Biochemist: The target is nucleoside 2-deoxyribosyltransferase from Variovorax guangxiensis: MPTRPRVYLAGPDVFRPDAEQHFAMLAAVCERHGLEALSPFDGEVDATSAQAIYDANMAKLRAADGVVANLAPFRGEEPDSGTVFEVGVAAARGVPVVGYGAQKLAPGLAGAVTLAESAEEAIRVMAGVLKQRP

The starting design is a 94-residue minibinder: SEEEDEKFEELRERLRRALREIAEIYKYHPDNPLLDLVFVQIQIIYALISQFKKTPDGTPEKKEVLEKLEKAIEELEENVEEMFEEAEEEEANQ

This is the structural model for those sequences.
Amino acid sequence: MPTRPRVYLAGPDVFRPDAEQHFAMLAAVCERHGLEALSPFDGEVDATSAQAIYDANMAKLRAADGVVANLAPFRGEEPDSGTVFEVGVAAARGVPVVGYGAQKLAPGLAGAVTLAESAEEAIRVMAGVLKQRP
Amino acid sequence: SEEEDEKFEELRERLRRALREIAEIYKYHPDNPLLDLVFVQIQIIYALISQFKKTPDGTPEKKEVLEKLEKAIEELEENVEEMFEEAEEEEANQ
């Protein structure tokens, strides 16, 4: 039985020069709010192909009780397409999604996401949402 | 070992430099076809970093992970270099 709700941290943050420290900070925020963070970087993987990476990320997403997504503009004015895909998968499965980094979203995406003003607020909102669920 | 730890930190610094360069490519050339491959490479690299940290010191497995990590970093650096060459060609053709 899981003891804490699990939250998948979606976003293009892998491209940050400080990505390891950044995810560690987000994980610490999750812990302060009673959540376990799932990162796309975690785990043992024989990752020699794009398919193996995709499968590992989908397994983590399927294990998640919620998704906190960085929806900041990435390649131009739109959020990262890989992140948007993961939001779509979560939404279709009825998993709650809280996004941050954007003030306005395309109508289809806006329907799937609750927006927060920061990563920490998104995590706090997610913690509240997951406490309300049985 | 001390030598393995020094090499590991050197490789992590090389990764950070590559990430900064990739951010410049994303900013100005978001349609570069190598960006999708680079995303996969970065994820493989972080998996190898995680494996290195979890593998006990003094084992042949730790040496093997470090060698795979170095090769993965070299391949990333080659693709970053190619992306800059393509960016220079595009600017020259404008």

Where do they meet?

Structural biologist: The binder's second helix lies against target Val14, Phe15, Phe41 and Ile53, while its first helix covers target Pro17. Binder Arg12 and Lys53 form salt bridges with target Glu20, and binder Asp36 with target Arg75. All structures and binding outcomes here are predictions, with no measurements behind them. Each variant is compared with the reference, the best design so far.

Biochemist: Would Leu19→Arg/Tyr26→Trp in the binder be worth keeping?

Structural biologist: No, predicted binding declines. In the reference, these first-helix residues rest against the target, Leu19 on Pro17 and Tyr26 on Phe74 and Arg75. The variant cannot be placed reliably, so neither replacement can be singled out.

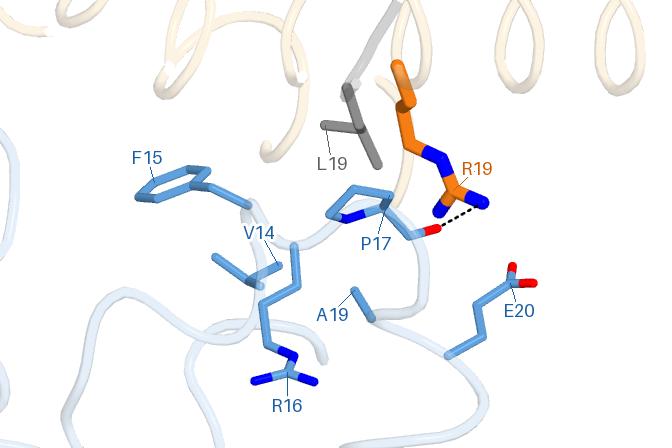
Leu19→Arg near target Phe15, Arg16 and Pro17, with the old side chain gray, the new one orange and target residues blue. The close-ups each come from a single predicted structure, whose polar contacts are dashed; a bond that most other predictions lack is treated as absent in the text.

Biochemist: Does the Tyr46→Asp/Ser50→Thr variant hold on as well?

Structural biologist: No, it is predicted to hold less well. On the second helix, Tyr46 covers target Val14, Ala19, Glu20 and Phe41, while Ser50 grazes Phe41 and Gly43. The variant's placement is uncertain, but a short, negative aspartate could both lose that coverage and repel Glu20.

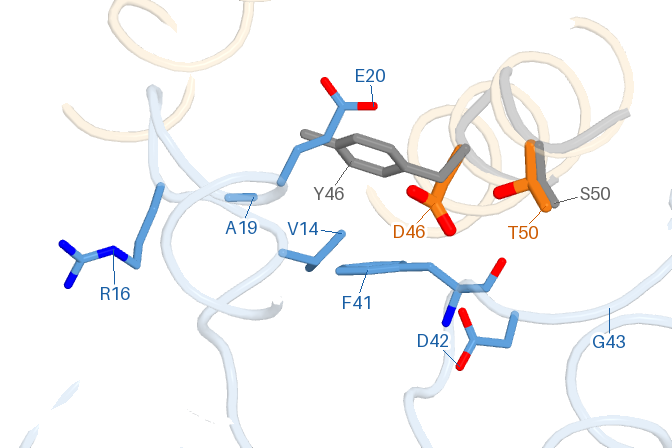
Tyr46→Asp/Ser50→Thr, laid onto the earlier design's pose, near target Val14, Glu20 and Phe41.

Biochemist: Tell me whether Leu35→Phe/Ile44→Val leaves binding better or worse.

Structural biologist: Worse, by prediction. Both sit on the second helix, Leu35 against target Arg75 and Ile44 against target Ala47 and Ile53. Both stay hydrophobic, so shape may matter, but no dependable arrangement emerges to show how.

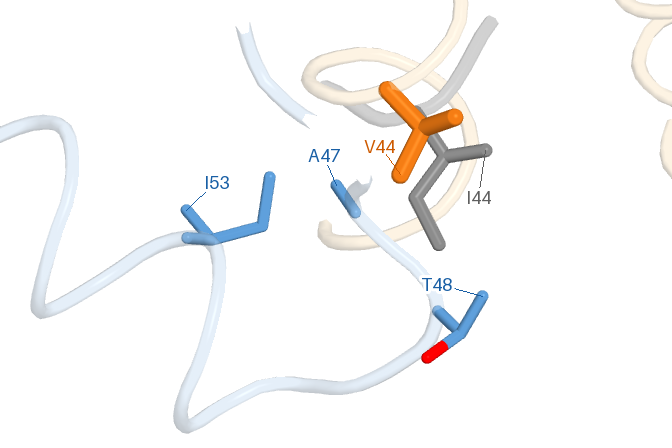
Ile44→Val beside target Ala47, Thr48 and Ile53.

Biochemist: Is Leu19→Ala/Tyr46→Arg worth adopting?

Structural biologist: Yes, predicted binding improves greatly, and this becomes the reference. Alanine still touches target Pro17. Arg46 keeps contact with target Ala19 and Phe41 and adds hydrogen bonds to the backbone of Val14 and Arg16. Its long, donor-tipped side chain plausibly suits those backbone carbonyls, though the two replacements share the credit.

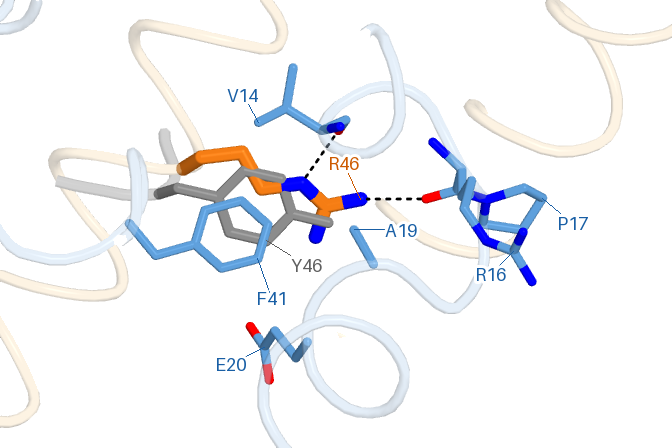
Tyr46→Arg among target Val14, Arg16, Ala19 and Phe41.

Biochemist: With Ala23→Glu/Ser50→Gly, does the binder hold on as well?

Structural biologist: Yes, and far better in the prediction, so both join the reference. On the first helix, Glu23 reaches target Pro17, where alanine made no lasting contact. Gly50 gives up serine's hydrogen bond to the target's Phe41 backbone, yet other contacts appear: binder Ile44 with target Thr48, Arg46 with Pro40, and Leu48 with Val45. Removing the side chain may let the helix settle closer.

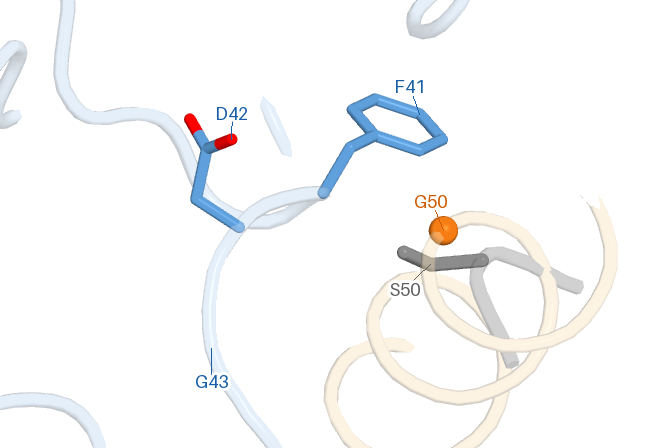
Ser50→Gly facing target Phe41, Asp42 and Gly43.

Biochemist: Is Glu23→Leu/Ile42→Tyr better or worse?

Structural biologist: Far worse, as modelled. Glu23 normally meets target Pro17, and Ile42, on the second helix, meets target Phe15. Tyrosine might be too bulky there, but without a trustworthy structure that remains a guess.

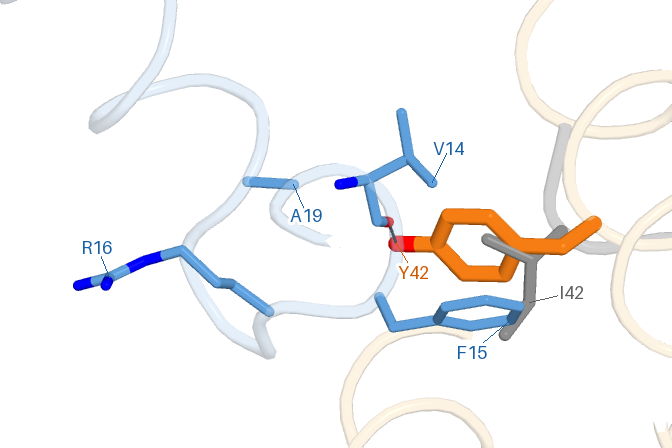
Ile42→Tyr near target Val14, Phe15 and Arg16.

Biochemist: Would Ile49→Gln/Gln51→Asn be worth keeping?

Structural biologist: Not especially; predicted binding barely changes, and the reference stays. Gln49 leans on target Phe41 as isoleucine did. The shorter Asn51 loses its hold on target Glu44 and the hydrogen bond to the Val45 backbone, so this stretch of the second helix seems fairly tolerant.

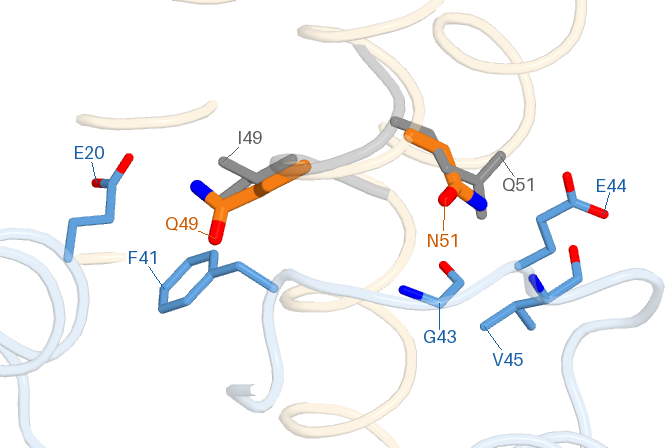
Ile49→Gln/Gln51→Asn near target Phe41, Glu44 and Val45.

Biochemist: Does Phe39→Met/Ile42→Phe hold the target as well?

Structural biologist: No, the predicted hold is weaker. Met39, on the second helix, retains phenylalanine's contacts with target Phe15, Phe74 and Arg75, and Phe42 still meets Phe15. Binder Tyr26 gains contacts, but target Pro40, Phe41 and Val45 each lose one. Repacking around Phe15 may unsettle the helix farther along.

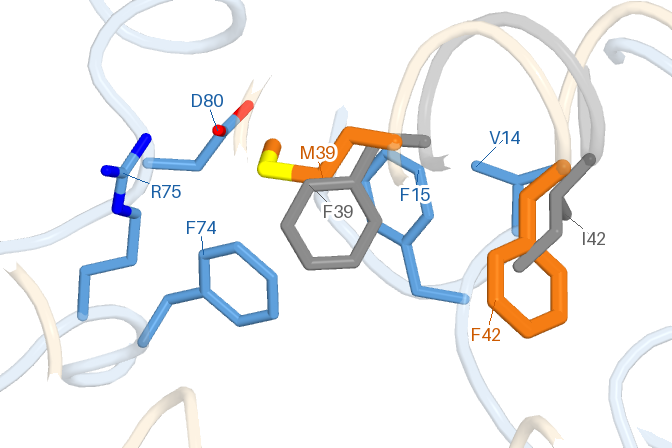
Phe39→Met/Ile42→Phe around target Phe15, Phe74 and Arg75.

Biochemist: Does Ala19→Ser/Arg46→Tyr leave binding better or worse?

Structural biologist: The prediction is worse. Ser19 still touches target Pro17. Tyrosine resumes its original packing, without arginine's hydrogen bonds to target Val14 and Arg16 or its contact with Pro40. That supports a role for Arg46, although serine may contribute to the decline.

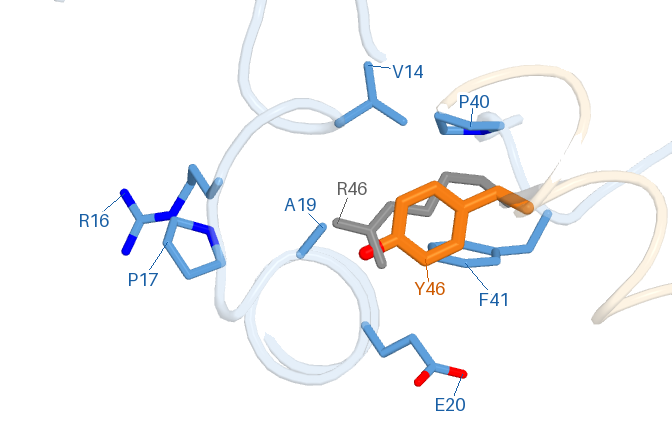
Arg46→Tyr among target Val14, Arg16, Pro40 and Phe41.

Biochemist: Should we adopt Ala19→Val/Ala47→Phe?

Structural biologist: There is little reason to; computed binding is about the same. Val19 keeps target Pro17. On the second helix, binder Ala47 touches only target Val45, whereas phenylalanine also reaches Asp42, Gly43, Ile53, Ala56 and Lys60. Evidently there is room, but the extra contacts bring no net gain in this pairing.

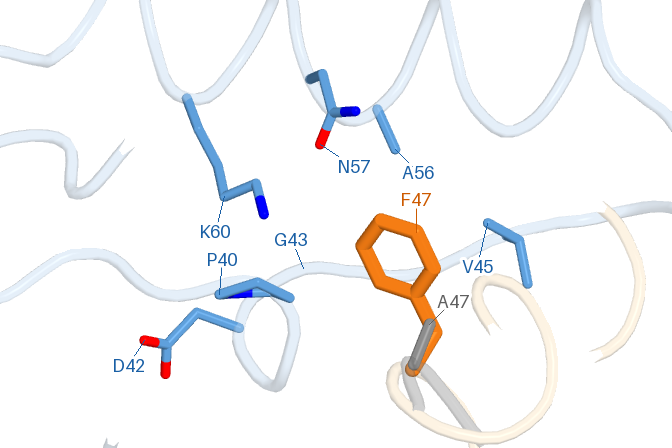
Ala47→Phe near target Asp42, Val45, Ala56 and Lys60.

Biochemist: Does Phe39→Gln/Val40→Tyr hold on as well as the reference?

Structural biologist: No, less well in the model. Gln39 stays against target Phe15 and Phe74 and hydrogen-bonds to Arg75. Tyr40 extends valine's contact with target Ala50 to Ser49 and Ile53, adding a hydrogen bond to the Ala50 backbone. These gains may not repay losing a nonpolar ring between two target phenylalanines, and contacts with Val14, Pro40 and Val45 also disappear.

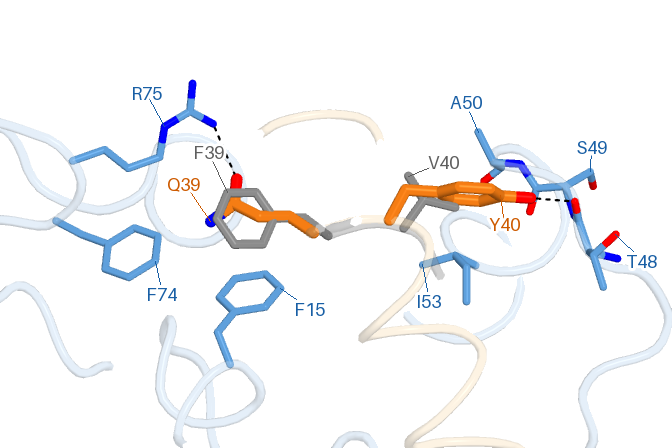
Phe39→Gln/Val40→Tyr near target Phe15, Ala50, Phe74 and Arg75.

Biochemist: Better or worse with Gln43→Gly/Ile44→Tyr?

Structural biologist: Far worse, the prediction says. Gln43, central on the second helix, touches target Val14, Phe15 and Ile53 and hydrogen-bonds to Asn57; glycine only brushes Ile53. Tyr44 keeps target Thr48 and gains Ala47, but loses Ser49 and Ile53. Together they probably hollow out the middle of the interface.

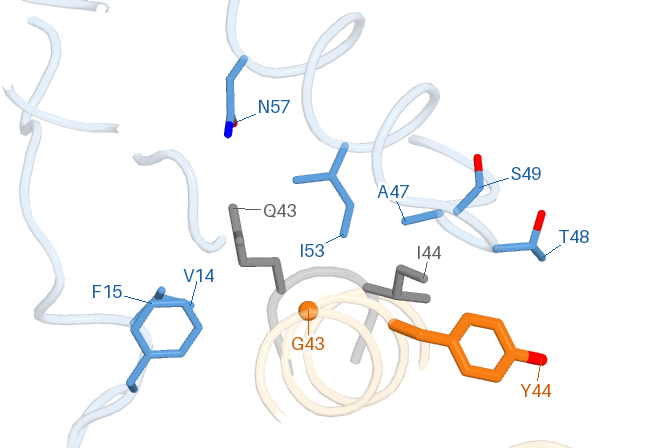
Gln43→Gly/Ile44→Tyr near target Phe15, Thr48, Ile53 and Asn57.

Biochemist: Is Arg12→Ile/Ala19→Leu worth keeping?

Structural biologist: No, predicted binding falls sharply. Isoleucine cannot replace the first helix's salt bridge to target Glu20. Leu19 still meets target Pro17, but binder Glu23 no longer does. The lost charge pair and the added bulk could both loosen this helix.

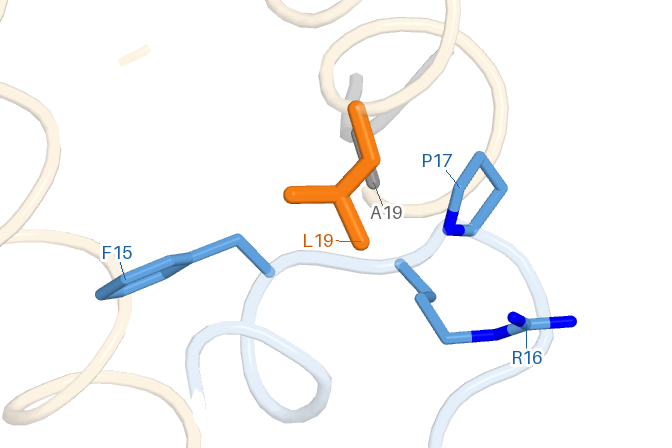
Ala19→Leu beside target Phe15, Arg16 and Pro17.

Biochemist: Does Gln43→Tyr/Lys54→Ile keep its grip?

Structural biologist: No, the modelled grip is far weaker. Tyr43 keeps target Val14, Phe15 and Ile53 but loses the hydrogen bond to Asn57. Farther along the helix, Ile54 touches target Glu44 in place of lysine's salt bridge to Asp42. Nonpolar contact seems a poor substitute for these polar links.

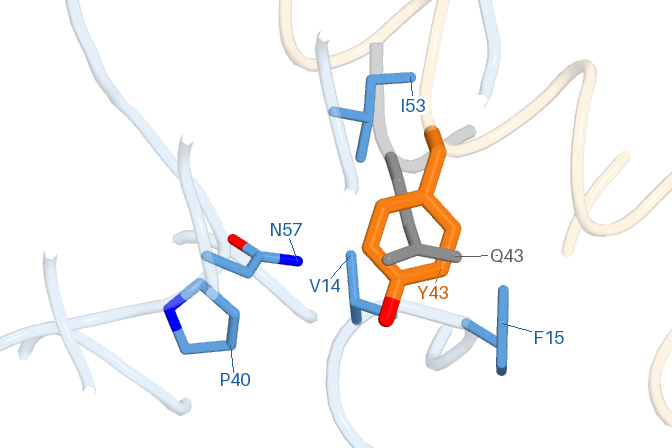
Gln43→Tyr among target Val14, Phe15, Ile53 and Asn57.

Biochemist: Tell me whether Phe39→Tyr/Lys54→Asn is better or worse.

Structural biologist: Worse, as computed. Tyr39 keeps target Phe15 and Phe74 and trades Arg75 for a hydrogen bond to Asp80. Short, neutral Asn54 forfeits the salt bridge to target Asp42, and binder Arg46 loses packing against Val14 and Pro40. Those losses may outweigh the new bond.

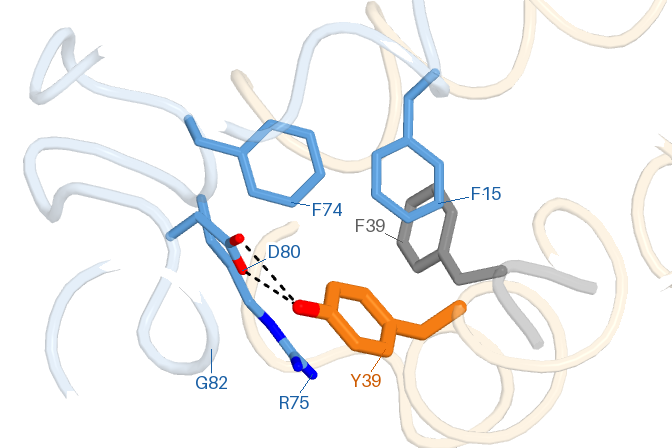
Phe39→Tyr near target Phe15, Phe74, Arg75 and Asp80.

Biochemist: Would you keep Arg12→Lys/Gly50→Val?

Structural biologist: No, expected binding declines. Although still positive, Lys12 does not sustain the salt bridge to target Glu20. Val50 presses on target Phe41, which glycine only skims, while binder Glu23 loses Pro17 and Arg46 loses Pro40. Valine may prop the helix away, consistent with the earlier gain when glycine came in.

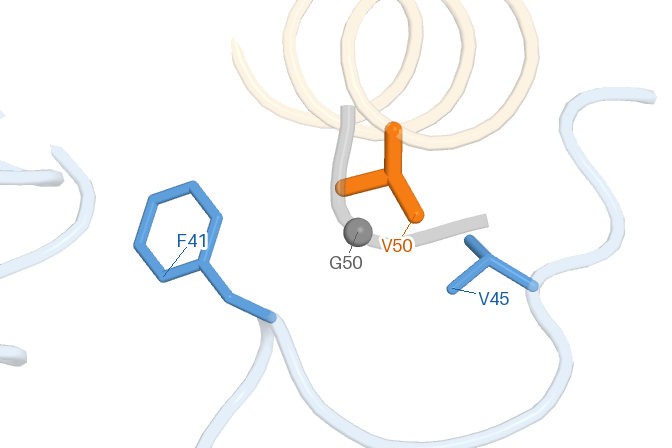
Gly50→Val near target Phe41 and Val45.

Biochemist: Does Arg12→Pro/Ala19→Arg hold on as well?

Structural biologist: No, far less well by prediction, and no convincing complex emerges. Proline removes the charge that pairs with target Glu20 and could distort the first helix, while arginine may crowd target Pro17, where alanine fits.

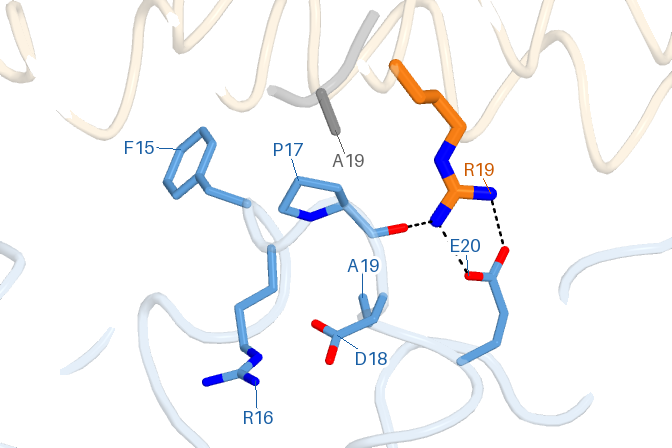
Ala19→Arg near target Arg16, Pro17 and Asp18.

Biochemist: Is Ala47→Leu/Ala72→Val better or worse?

Structural biologist: Better in the prediction, and it becomes the reference. Leu47 keeps target Val45 and adds Gly43. Val72, on the third helix, just brushes target Thr48, where alanine had no regular contact. Leucine may fill the space more comfortably than phenylalanine did, but the accompanying replacements differ, so its share is uncertain.

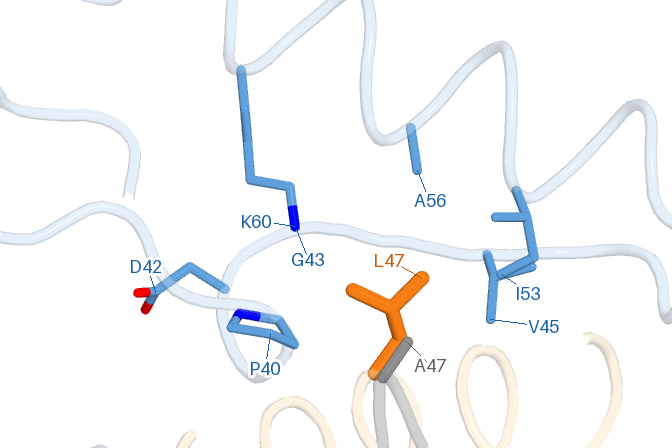
Ala47→Leu near target Gly43, Val45 and Ile53.

Biochemist: Which design is best overall?

Structural biologist: That one, carrying Leu19→Ala/Ala23→Glu/Tyr46→Arg/Ala47→Leu/Ser50→Gly/Ala72→Val. It has a confidently modelled interface and is predicted to bind far better than the start: SEEEDEKFEELRERLRRAAREIEEIYKYHPDNPLLDLVFVQIQIIRLLIGQFKKTPDGTPEKKEVLEKLEKVIEELEENVEEMFEEAEEEEANQ

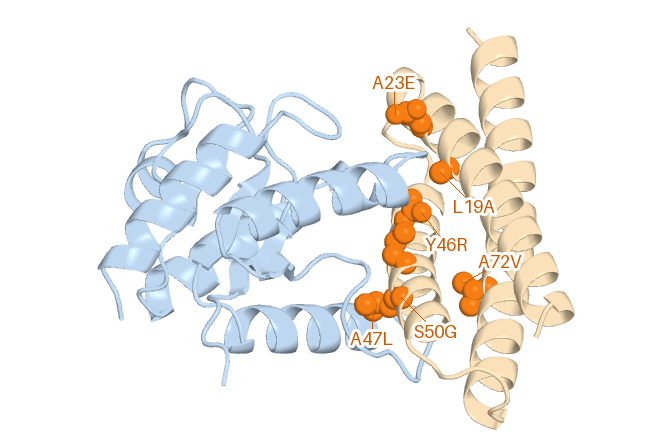
The final complex, with the target pale blue, the binder pale orange and side chains that differ from the start as orange spheres.

Biochemist: So what does this target want from a binder?

Structural biologist: The predictions favor a closely seated second helix. Binder Phe39 and Ile42 supply nonpolar packing against target Phe15, Gln43 and Ile44 cover Ile53, and Arg46 donates hydrogen bonds to the Val14 and Arg16 backbone. They favor leucine at binder position 47 beside target Val45, and glycine at 50 facing Phe41. On the first helix, a small residue at 19 and glutamate at 23 suit target Pro17. Positive charges at binder Arg12 and Lys54 pair with the target's Glu20 and Asp42, while positions 49 and 51 look more forgiving.

The predictions argue against losing those salt bridges, replacing Phe39 or Gln43, placing arginine at 19, aromatic rings at 42 or branched side chains at 50. Since replacements come in pairs, each single-position preference is an inference, and extra contacts alone do not ensure better predicted binding.